The target is a bacterial DUF2442 domain-containing protein.

Target sequence, possibly one domain of the protein: MYLAIKDVKPLEDYTLLLKFENNEERIFDVKPYLEIGKFKELKDKNLFESVRVSFDSIEWANQLDLDPELLYEKSYNKSVKRNI

Starting nanobody, numbered sequentially along the chain: DVQLVESGGGLVNPGGSLRLSCAASGRTSGTAAMGWFRQAPGKEREFVVAILILAGGSDAVSLEGRFTISRDNAKNTVYLQINSLRPEDTAVYYCASLRSDIDTIRFAEENFDYWGQGTLVTVSS

Co-folded model of the target and the binder:
Amino acid sequence: MYLAIKDVKPLEDYTLLLKFENNEERIFDVKPYLEIGKFKELKDKNLFESVRVSFDSIEWANQLDLDPELLYEKSYNKSVKRNI
Amino acid sequence: DVQLVESGGGLVNPGGSLRLSCAASGRTSGTAAMGWFRQAPGKEREFVVAILILAGGSDAVSLEGRFTISRDNAKNTVYLQINSLRPEDTAVYYCASLRSDIDTIRFAEENFDYWGQGTLVTVSS
């Protein structure tokens, strides 16, 4: 069972603001994935900023796609203070 | 081509633990992820856990905390640790791998390119 994404906004430094169907807003860092196959193309800022919601997740203009469980499990809550 | 071989299945008591192994051989460079699926009698094969192979390390994705995946890079082997075993965990467990030259990182079975033969885990009731 997983949460679908209902909104996405590209932020600075290859991060995404994700809004999940339960209304949680979470930050997802794309940088670790930029060396995997065709995901290397996202280093182009214009392409990175093309991200949109697609079906239950997100998609970039070159049709790259990420698993919604991956997005949730590896994001962090926007409102939660982190230990520095 | 990649060949995947599972091992470590067997009969265990409820509440026990089991570690499955998946050894990869062949052309293993270019693997983006390795993972485990399972198929219980009368059910469809379902995703259990995967580990992403990232430039800065590896990153696991799991449906529940009883399932832990780890990787031994030197041996091209991934492990599935199953804790607190329950009768409903009885299934054939399959190892699978995802190539890095695809444009989709999704943990549905149709997205995985290579599959092992499966190893049976039976939890006595």

All structures and binding effects described here are inferred by computation, not observed in experiments.

## Step 1: position 105

Problem: The starting design is the first reference, the best design so far. It has no reliable pose, so its contacts are unknown. What does mutating I to L at position 105, in its CDR3 loop, do?

Solution: The mutation is predicted to be neutral and is not kept. L105 does get placed, against target F39 and L66, with backbone hydrogen bonds to target D65 and D67. The similar size and hydrophobicity of the isomers may explain the tie.

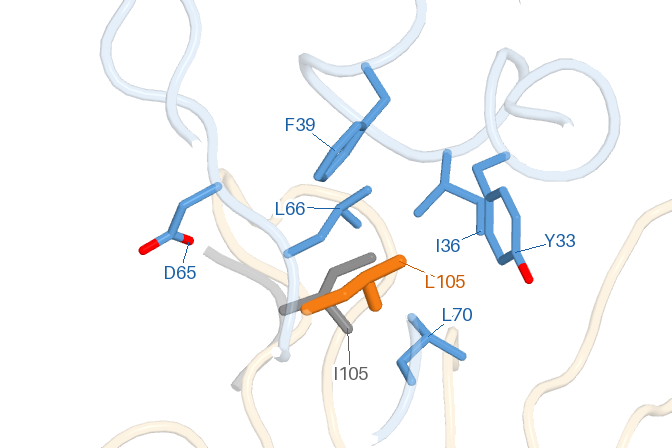
I to L at position 105 near target F39, D65 and L66, with the old side chain gray, the new one orange and target residues blue. Throughout, dashed lines are the polar contacts of just the one model drawn; the discussion ignores those that don't recur across predictions.

## Step 2: position 105

Problem: With the contacts of binder I105 still unknown, what follows from I to W at position 105?

Solution: Predicted affinity decreases, and the reference stays. The variant also lacks a dependable pose, so no contacts explain the loss.

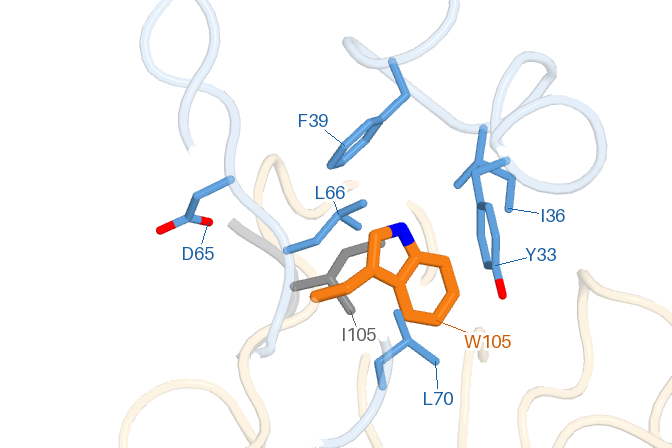
I to W at position 105, with target Y33, I36, F39 and L66.

## Step 3: position 106

Problem: Binder R106, also in CDR3, has no established partners yet. How does R to K at position 106 fare?

Solution: It is predicted to be deleterious and is dropped. Lysine keeps the positive charge with fewer hydrogen-bond donors, but without a settled pose the cause remains open.

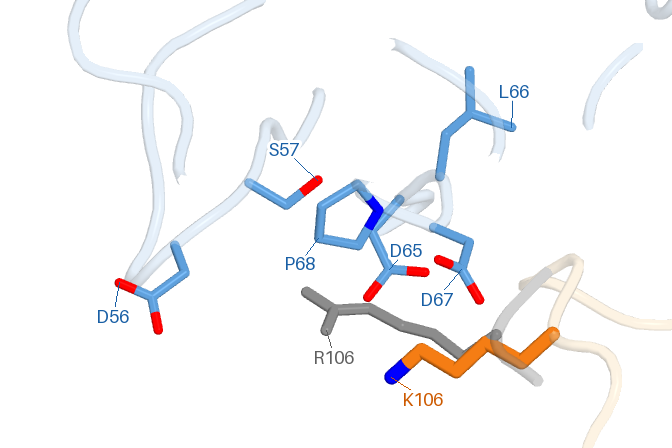
R to K at position 106, with target D56, D65 and D67.

## Step 4: position 104

Problem: The contacts of binder T104 in CDR3 are likewise undefined. What is the effect of T to S at position 104?

Solution: This is a predicted gain, and the variant becomes the reference. It has a credible pose, with S104 hydrogen-bonding to D65 on a target strand. Serine keeps the hydroxyl and sheds a methyl group, which may let the loop settle more easily.

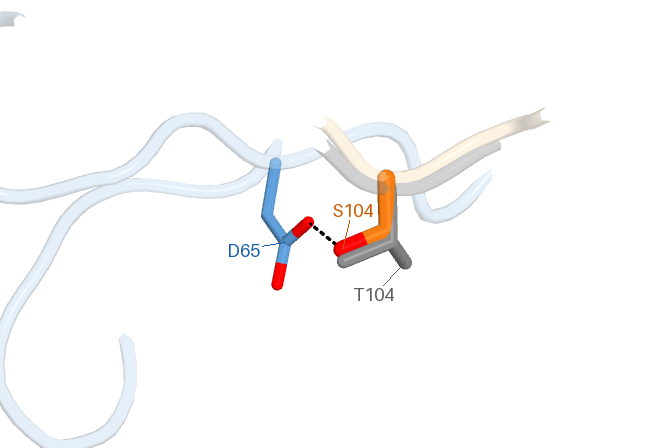
T to S at position 104, with target D65.

## Step 5: position 105

Problem: Binder I105 now rests on target I36, F39 and L66, and its backbone pairs with that of target D65 and D67. What about I to H at position 105?

Solution: Predicted affinity decreases sharply, so the mutation is discarded. No reliable pose remains. A polar imidazole is probably a poor match for this hydrophobic patch.

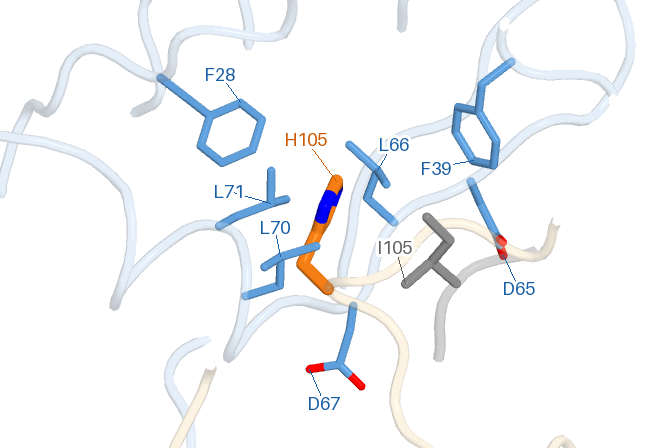
I to H at position 105, laid onto the earlier design's pose, with target F39, L66 and L70.

## Step 6: position 104

Problem: Binder S104 hydrogen-bonds to target D65. What happens with S to I at position 104?

Solution: The mutation is expected to reduce affinity and is not kept. The pose becomes uncertain. Isoleucine likely brings unwelcome bulk, and it offers the carboxylate no side-chain hydrogen bond.

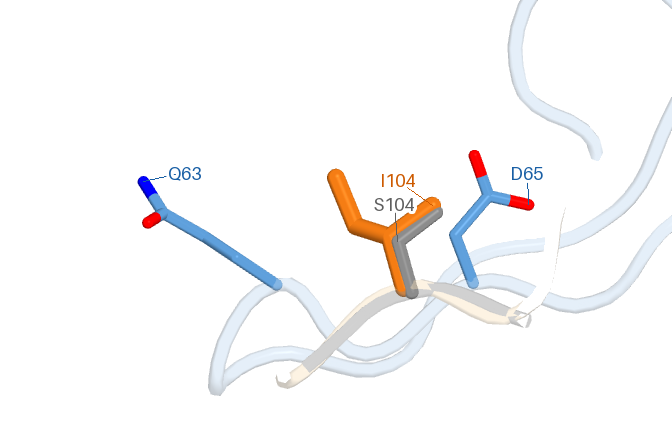
S to I at position 104, with target Q63 and D65.

## Step 7: positions 105 and 106

Problem: Binder I105 covers target I36, F39 and L66, while binder R106 forms salt bridges with target D56 and D65 and leans on D67. How do I to W at position 105 and R to K at position 106 fare together?

Solution: The pair gives a predicted loss and is set aside. The model cannot place the variant with confidence. Each mutation was also unfavorable in the starting design, so either could contribute.

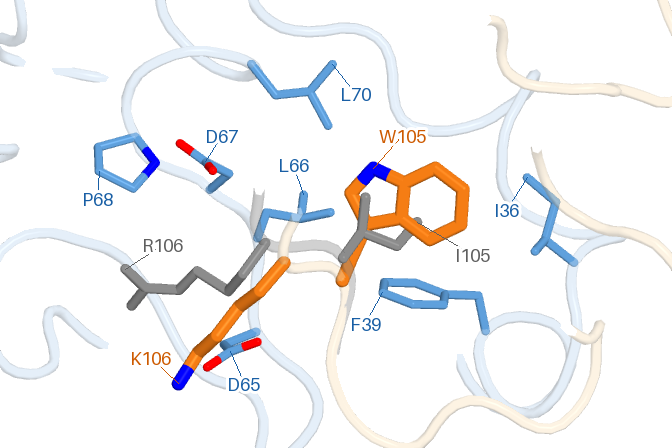
I to W at position 105 and R to K at position 106, with target F39, D65, L66 and D67.

## Step 8: position 102

Problem: Binder I102 in CDR3 only grazes target G37 and K38. What does I to G at position 102 do?

Solution: Predicted affinity increases, making this the reference. G102 merely brushes target K38 and L64, so contacts do not explain the gain. Removing a bulky side chain may help the loop adopt its bound shape.

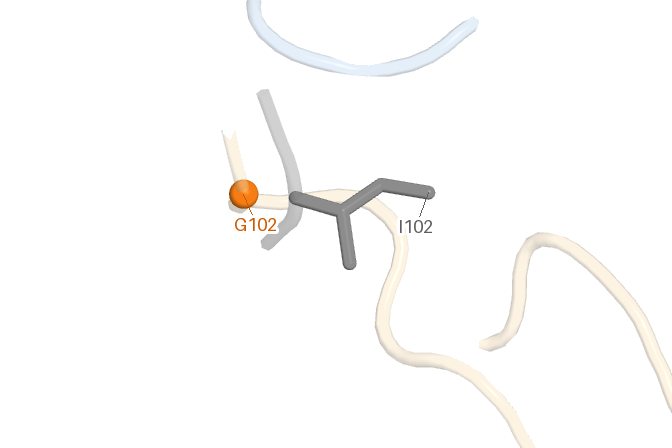
I to G at position 102, with no target residue close enough to draw.

## Step 9: positions 105 and 108

Problem: Binder I105 lies on target I36, F39 and L66, and binder A108 in CDR3 has no lasting target contact. What comes of I to W at position 105 with A to R at position 108?

Solution: The combination is predicted to be beneficial, and both mutations carry forward. W105 retains the patch, reaches target Y33 and still hydrogen-bonds to D65 and D67 through its backbone. R108 finds no steady partner. Binder F107 gains packing on target L70, while binder R106 loses it on D67.

The larger ring plausibly covers the patch better. Yet tryptophan lost in steps 2 and 7, so its value may depend on the surrounding loop, and neither mutation earns sole credit.

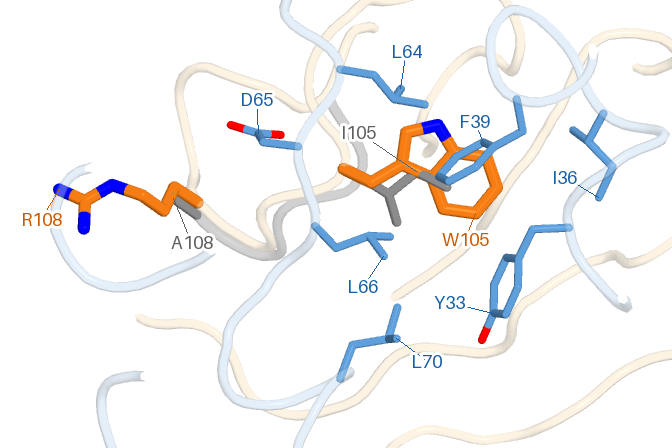
I to W at position 105 and A to R at position 108, with target Y33, I36, F39 and L66.

## Step 10: position 99

Problem: Binder R99 in CDR3 makes no persistent contact with the target. Does R to D at position 99 matter?

Solution: It brings a predicted loss, and arginine stays. D99 has no stable contact either, leaving no direct explanation. The charge reversal might disturb the loop or disfavor approach to an acidic surface.

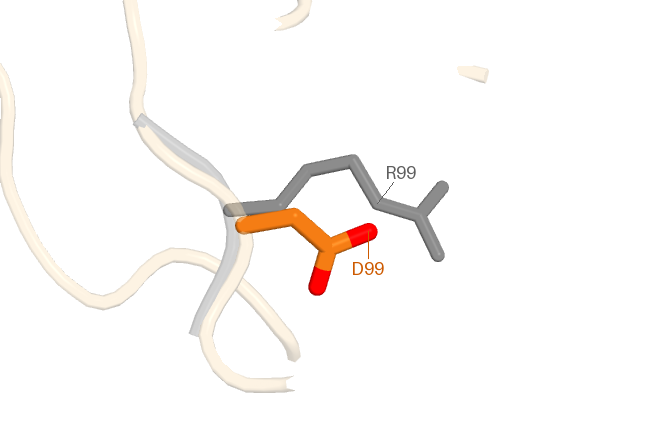
R to D at position 99, with no target residue close enough to draw.

## Step 11: positions 52 and 104

Problem: Binder L52 in CDR2 sits against target Y33 and L70, and binder S104 bonds to target D65. What results from L to I at position 52 with S to D at position 104?

Solution: The pair is expected to reduce affinity and is not adopted. I52 keeps only target L70, and D104 puts a negative charge beside target D65. Several CDR2 and framework contacts shift, and binder W105 loses target Y33. Repulsion and poorer packing are both plausible causes.

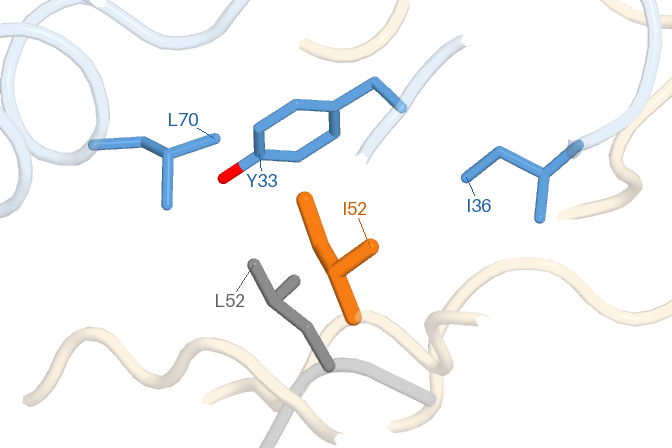
L to I at position 52, with target Y33, I36 and L70.

## Step 12: positions 53, 59 and 104

Problem: In the binder's CDR2, I53 skims target I36 and D59 forms a salt bridge with target K74. Binder S104 bonds to target D65. What follows from I to T at position 53, D to G at position 59 and S to G at position 104?

Solution: The result is a large predicted loss, and none is kept. The pose is no longer trustworthy. The glycines remove the side chains behind the salt bridge and the hydrogen bond, a likely cause, though the individual effects cannot be separated.

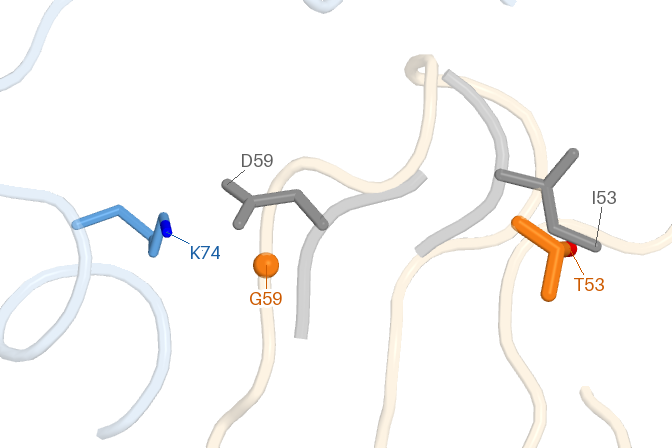
D to G at position 59 and I to T at position 53, with target K74.

## Step 13: position 106

Problem: Binder R106 pairs its charge with target D56 and D65. How does R to M at position 106 fare?

Solution: Predicted affinity decreases, so the reference stands. M106 lies against target S57, D65 and P68 but forms no salt bridge. Packing apparently cannot replace a positive charge among these aspartates.

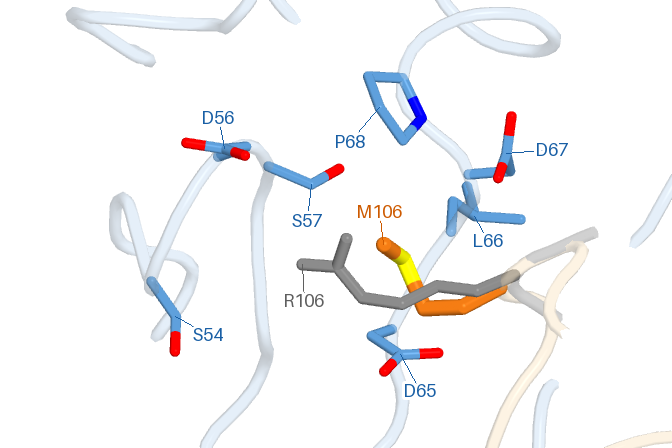
R to M at position 106, with target D56, S57, D65 and P68.

## Step 14: positions 52 and 102

Problem: Binder L52 contacts target Y33 and L70, while binder G102 hardly reaches target K38 and L64. What do L to R at position 52 and G to A at position 102 do together?

Solution: They are predicted to be strongly deleterious and are dropped. No convincing pose is found. A long, charged arginine may fit poorly on the hydrophobic surface that leucine covers, but this pair alone cannot assign the cause.

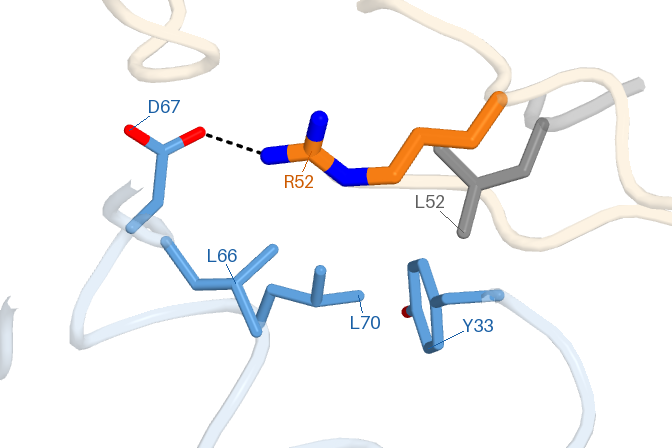
L to R at position 52, with target Y33, L66 and L70.

## Step 15: position 102

Problem: Binder G102 still lies at the fringe of target K38 and L64. What does G to A at position 102 do alone?

Solution: It is expected to enhance affinity and joins the reference. A102 makes the same faint contacts, and binder D103 loses its packing on target K38, so contacts do not account for the gain. Alanine may steady the loop without isoleucine's bulk. The result also points to R52 as the main problem in step 14.

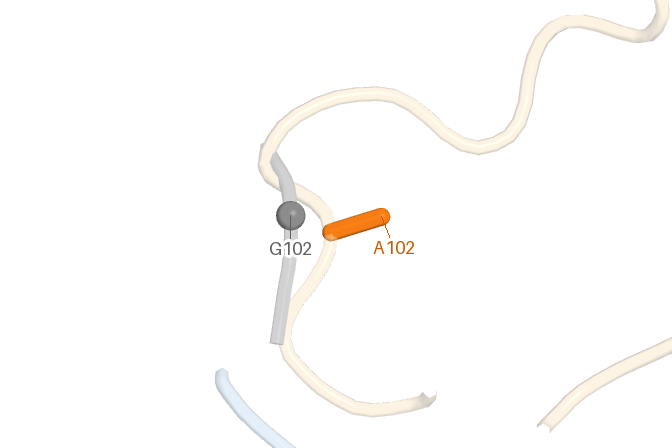
G to A at position 102, with no target residue close enough to draw.

## Step 16: position 105

Problem: Binder W105 spans target Y33, I36, F39 and L66. What is the effect of W to S at position 105?

Solution: Predicted affinity decreases steeply, and tryptophan stays. The variant has no dependable pose. Serine is probably too small and polar to cover the patch.

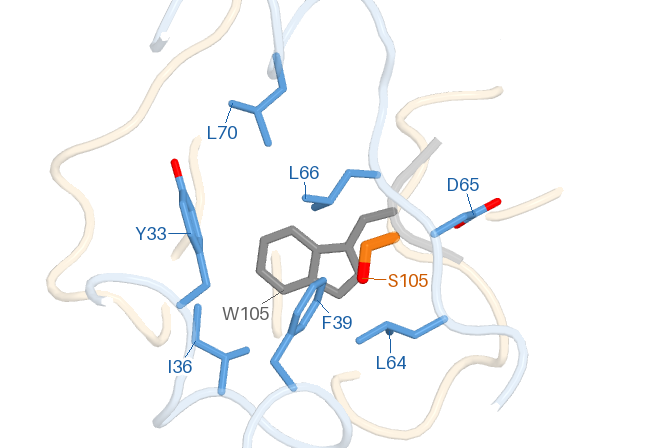
W to S at position 105, with target Y33, I36, F39 and L66.

## Step 17: positions 104 and 105

Problem: Binder S104 bonds to target D65, and binder W105 covers target Y33, I36, F39 and L66. What happens with S to T at position 104 and W to I at position 105?

Solution: Restoring these starting residues gives a large predicted loss, so neither is kept. T104 still bonds to target D65, but I105 misses Y33. Binder D103 loses its salt bridge with target K38, while binder S100 gains a backbone bond to target G37. Both mutations may contribute. Since threonine also bonds to D65, serine's advantage in step 4 may lie in its size.

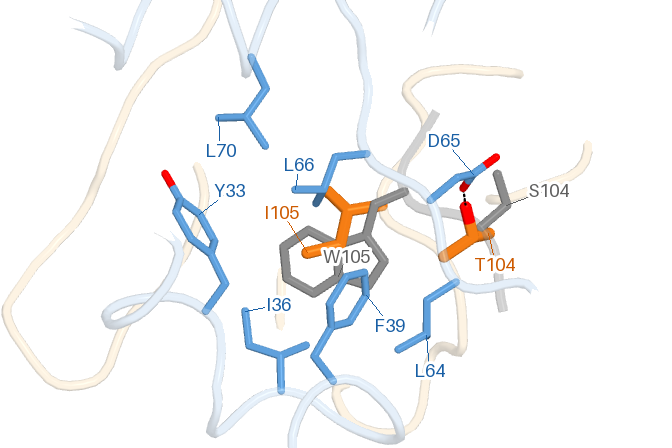
W to I at position 105 and S to T at position 104, with target Y33, F39, D65 and L66.

## Step 18: positions 53, 104 and 105

Problem: Binder I53 grazes target I36, S104 bonds to target D65, and W105 fills the patch beside target Y33. How do I to L at position 53, S to H at position 104 and W to I at position 105 fare?

Solution: The set is expected to reduce affinity greatly and is discarded. L53 has no steady contact, H104 bonds to and presses on target D65, and I105 again misses target Y33. New contacts from binder A55, D59 and S100 evidently do not compensate. As in step 17, a larger residue at 104 accompanies a smaller one at 105, and either could matter.

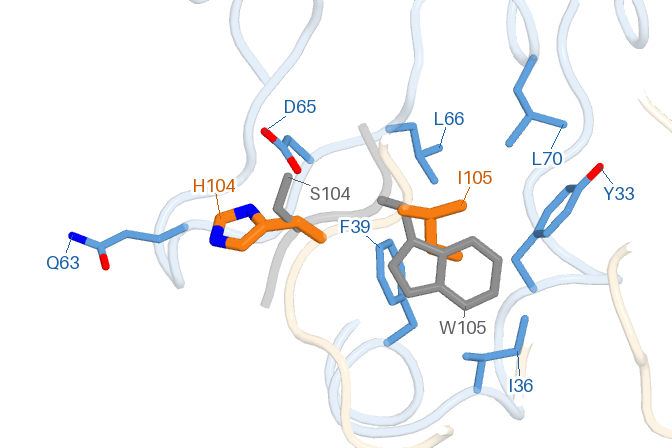
W to I at position 105 and S to H at position 104, with target Y33, F39, Q63 and D65.

## Step 19: positions 53, 56 and 106

Problem: Binder I53 lightly touches target I36, binder G56 in CDR2 has no regular partner, and binder R106 forms salt bridges with target D56 and D65. What comes of I to F at position 53, G to S at position 56 and R to K at position 106?

Solution: Predicted affinity increases, and all three carry forward. F53 still only grazes target I36, and S56 has no steady contact. K106 keeps the salt bridge to target D56 and packs on D65 and D67, though its bridge to D65 is gone. These contacts do not clearly explain the gain, and lysine lost in earlier backgrounds, so no single mutation can be credited.

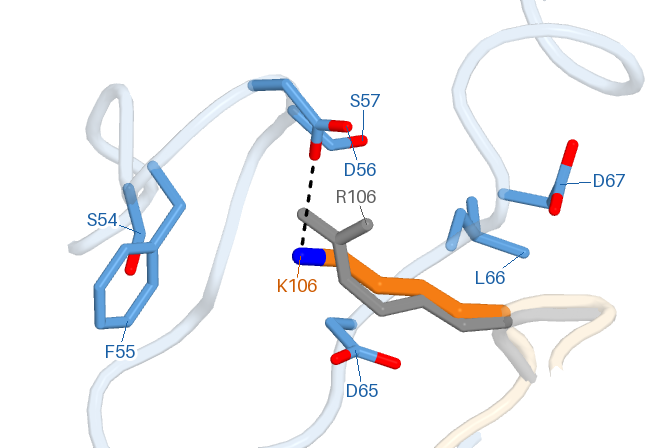
R to K at position 106, with target D56, D65 and D67.

## What this target wants

The best design comes from step 19. It has a confidently modelled interface and a large predicted gain over the start.

Final sequence: DVQLVESGGGLVNPGGSLRLSCAASGRTSGTAAMGWFRQAPGKEREFVVAILFLASGSDAVSLEGRFTISRDNAKNTVYLQINSLRPEDTAVYYCASLRSDADSWKFREENFDYWGQGTLVTVSS

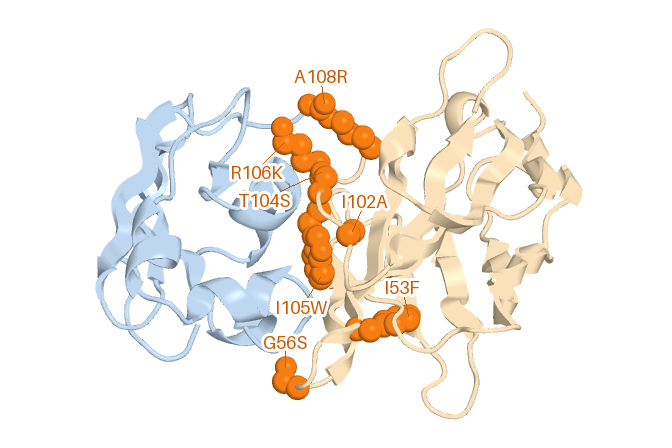
The whole final complex, with the target pale blue, the binder pale orange and side chains that differ from the start as orange spheres.

The predictions favor a CDR3 whose backbone hydrogen-bonds to target D65 and D67, with a large hydrophobic side chain at binder position 105 covering target Y33, I36, F39 and L66. Tryptophan serves in the final loop, although it is unfavorable in earlier ones. Position 104 favors a small hydroxyl for target D65, and position 106 a positive charge for target D56, which binder R108 also reaches in the final model. Binder D103 pairs with target K38, F107 rests on target D67 and L70, and position 102 does best with a small alanine.

Outside CDR3, the predictions favor leucine at binder position 52, against target Y33 and L70. Binder D59 supplies a negative charge for target K74, while binder L54, V61 and L63 add packing on the target's helices, though none of these is tested alone.

The predictions disfavor histidine or serine at binder position 105, bulk or negative charge at 104, loss of the positive charge at 106, aspartate at 99 and probably arginine at 52. Some of these lessons rest on combined mutations, and all remain untested by experiment.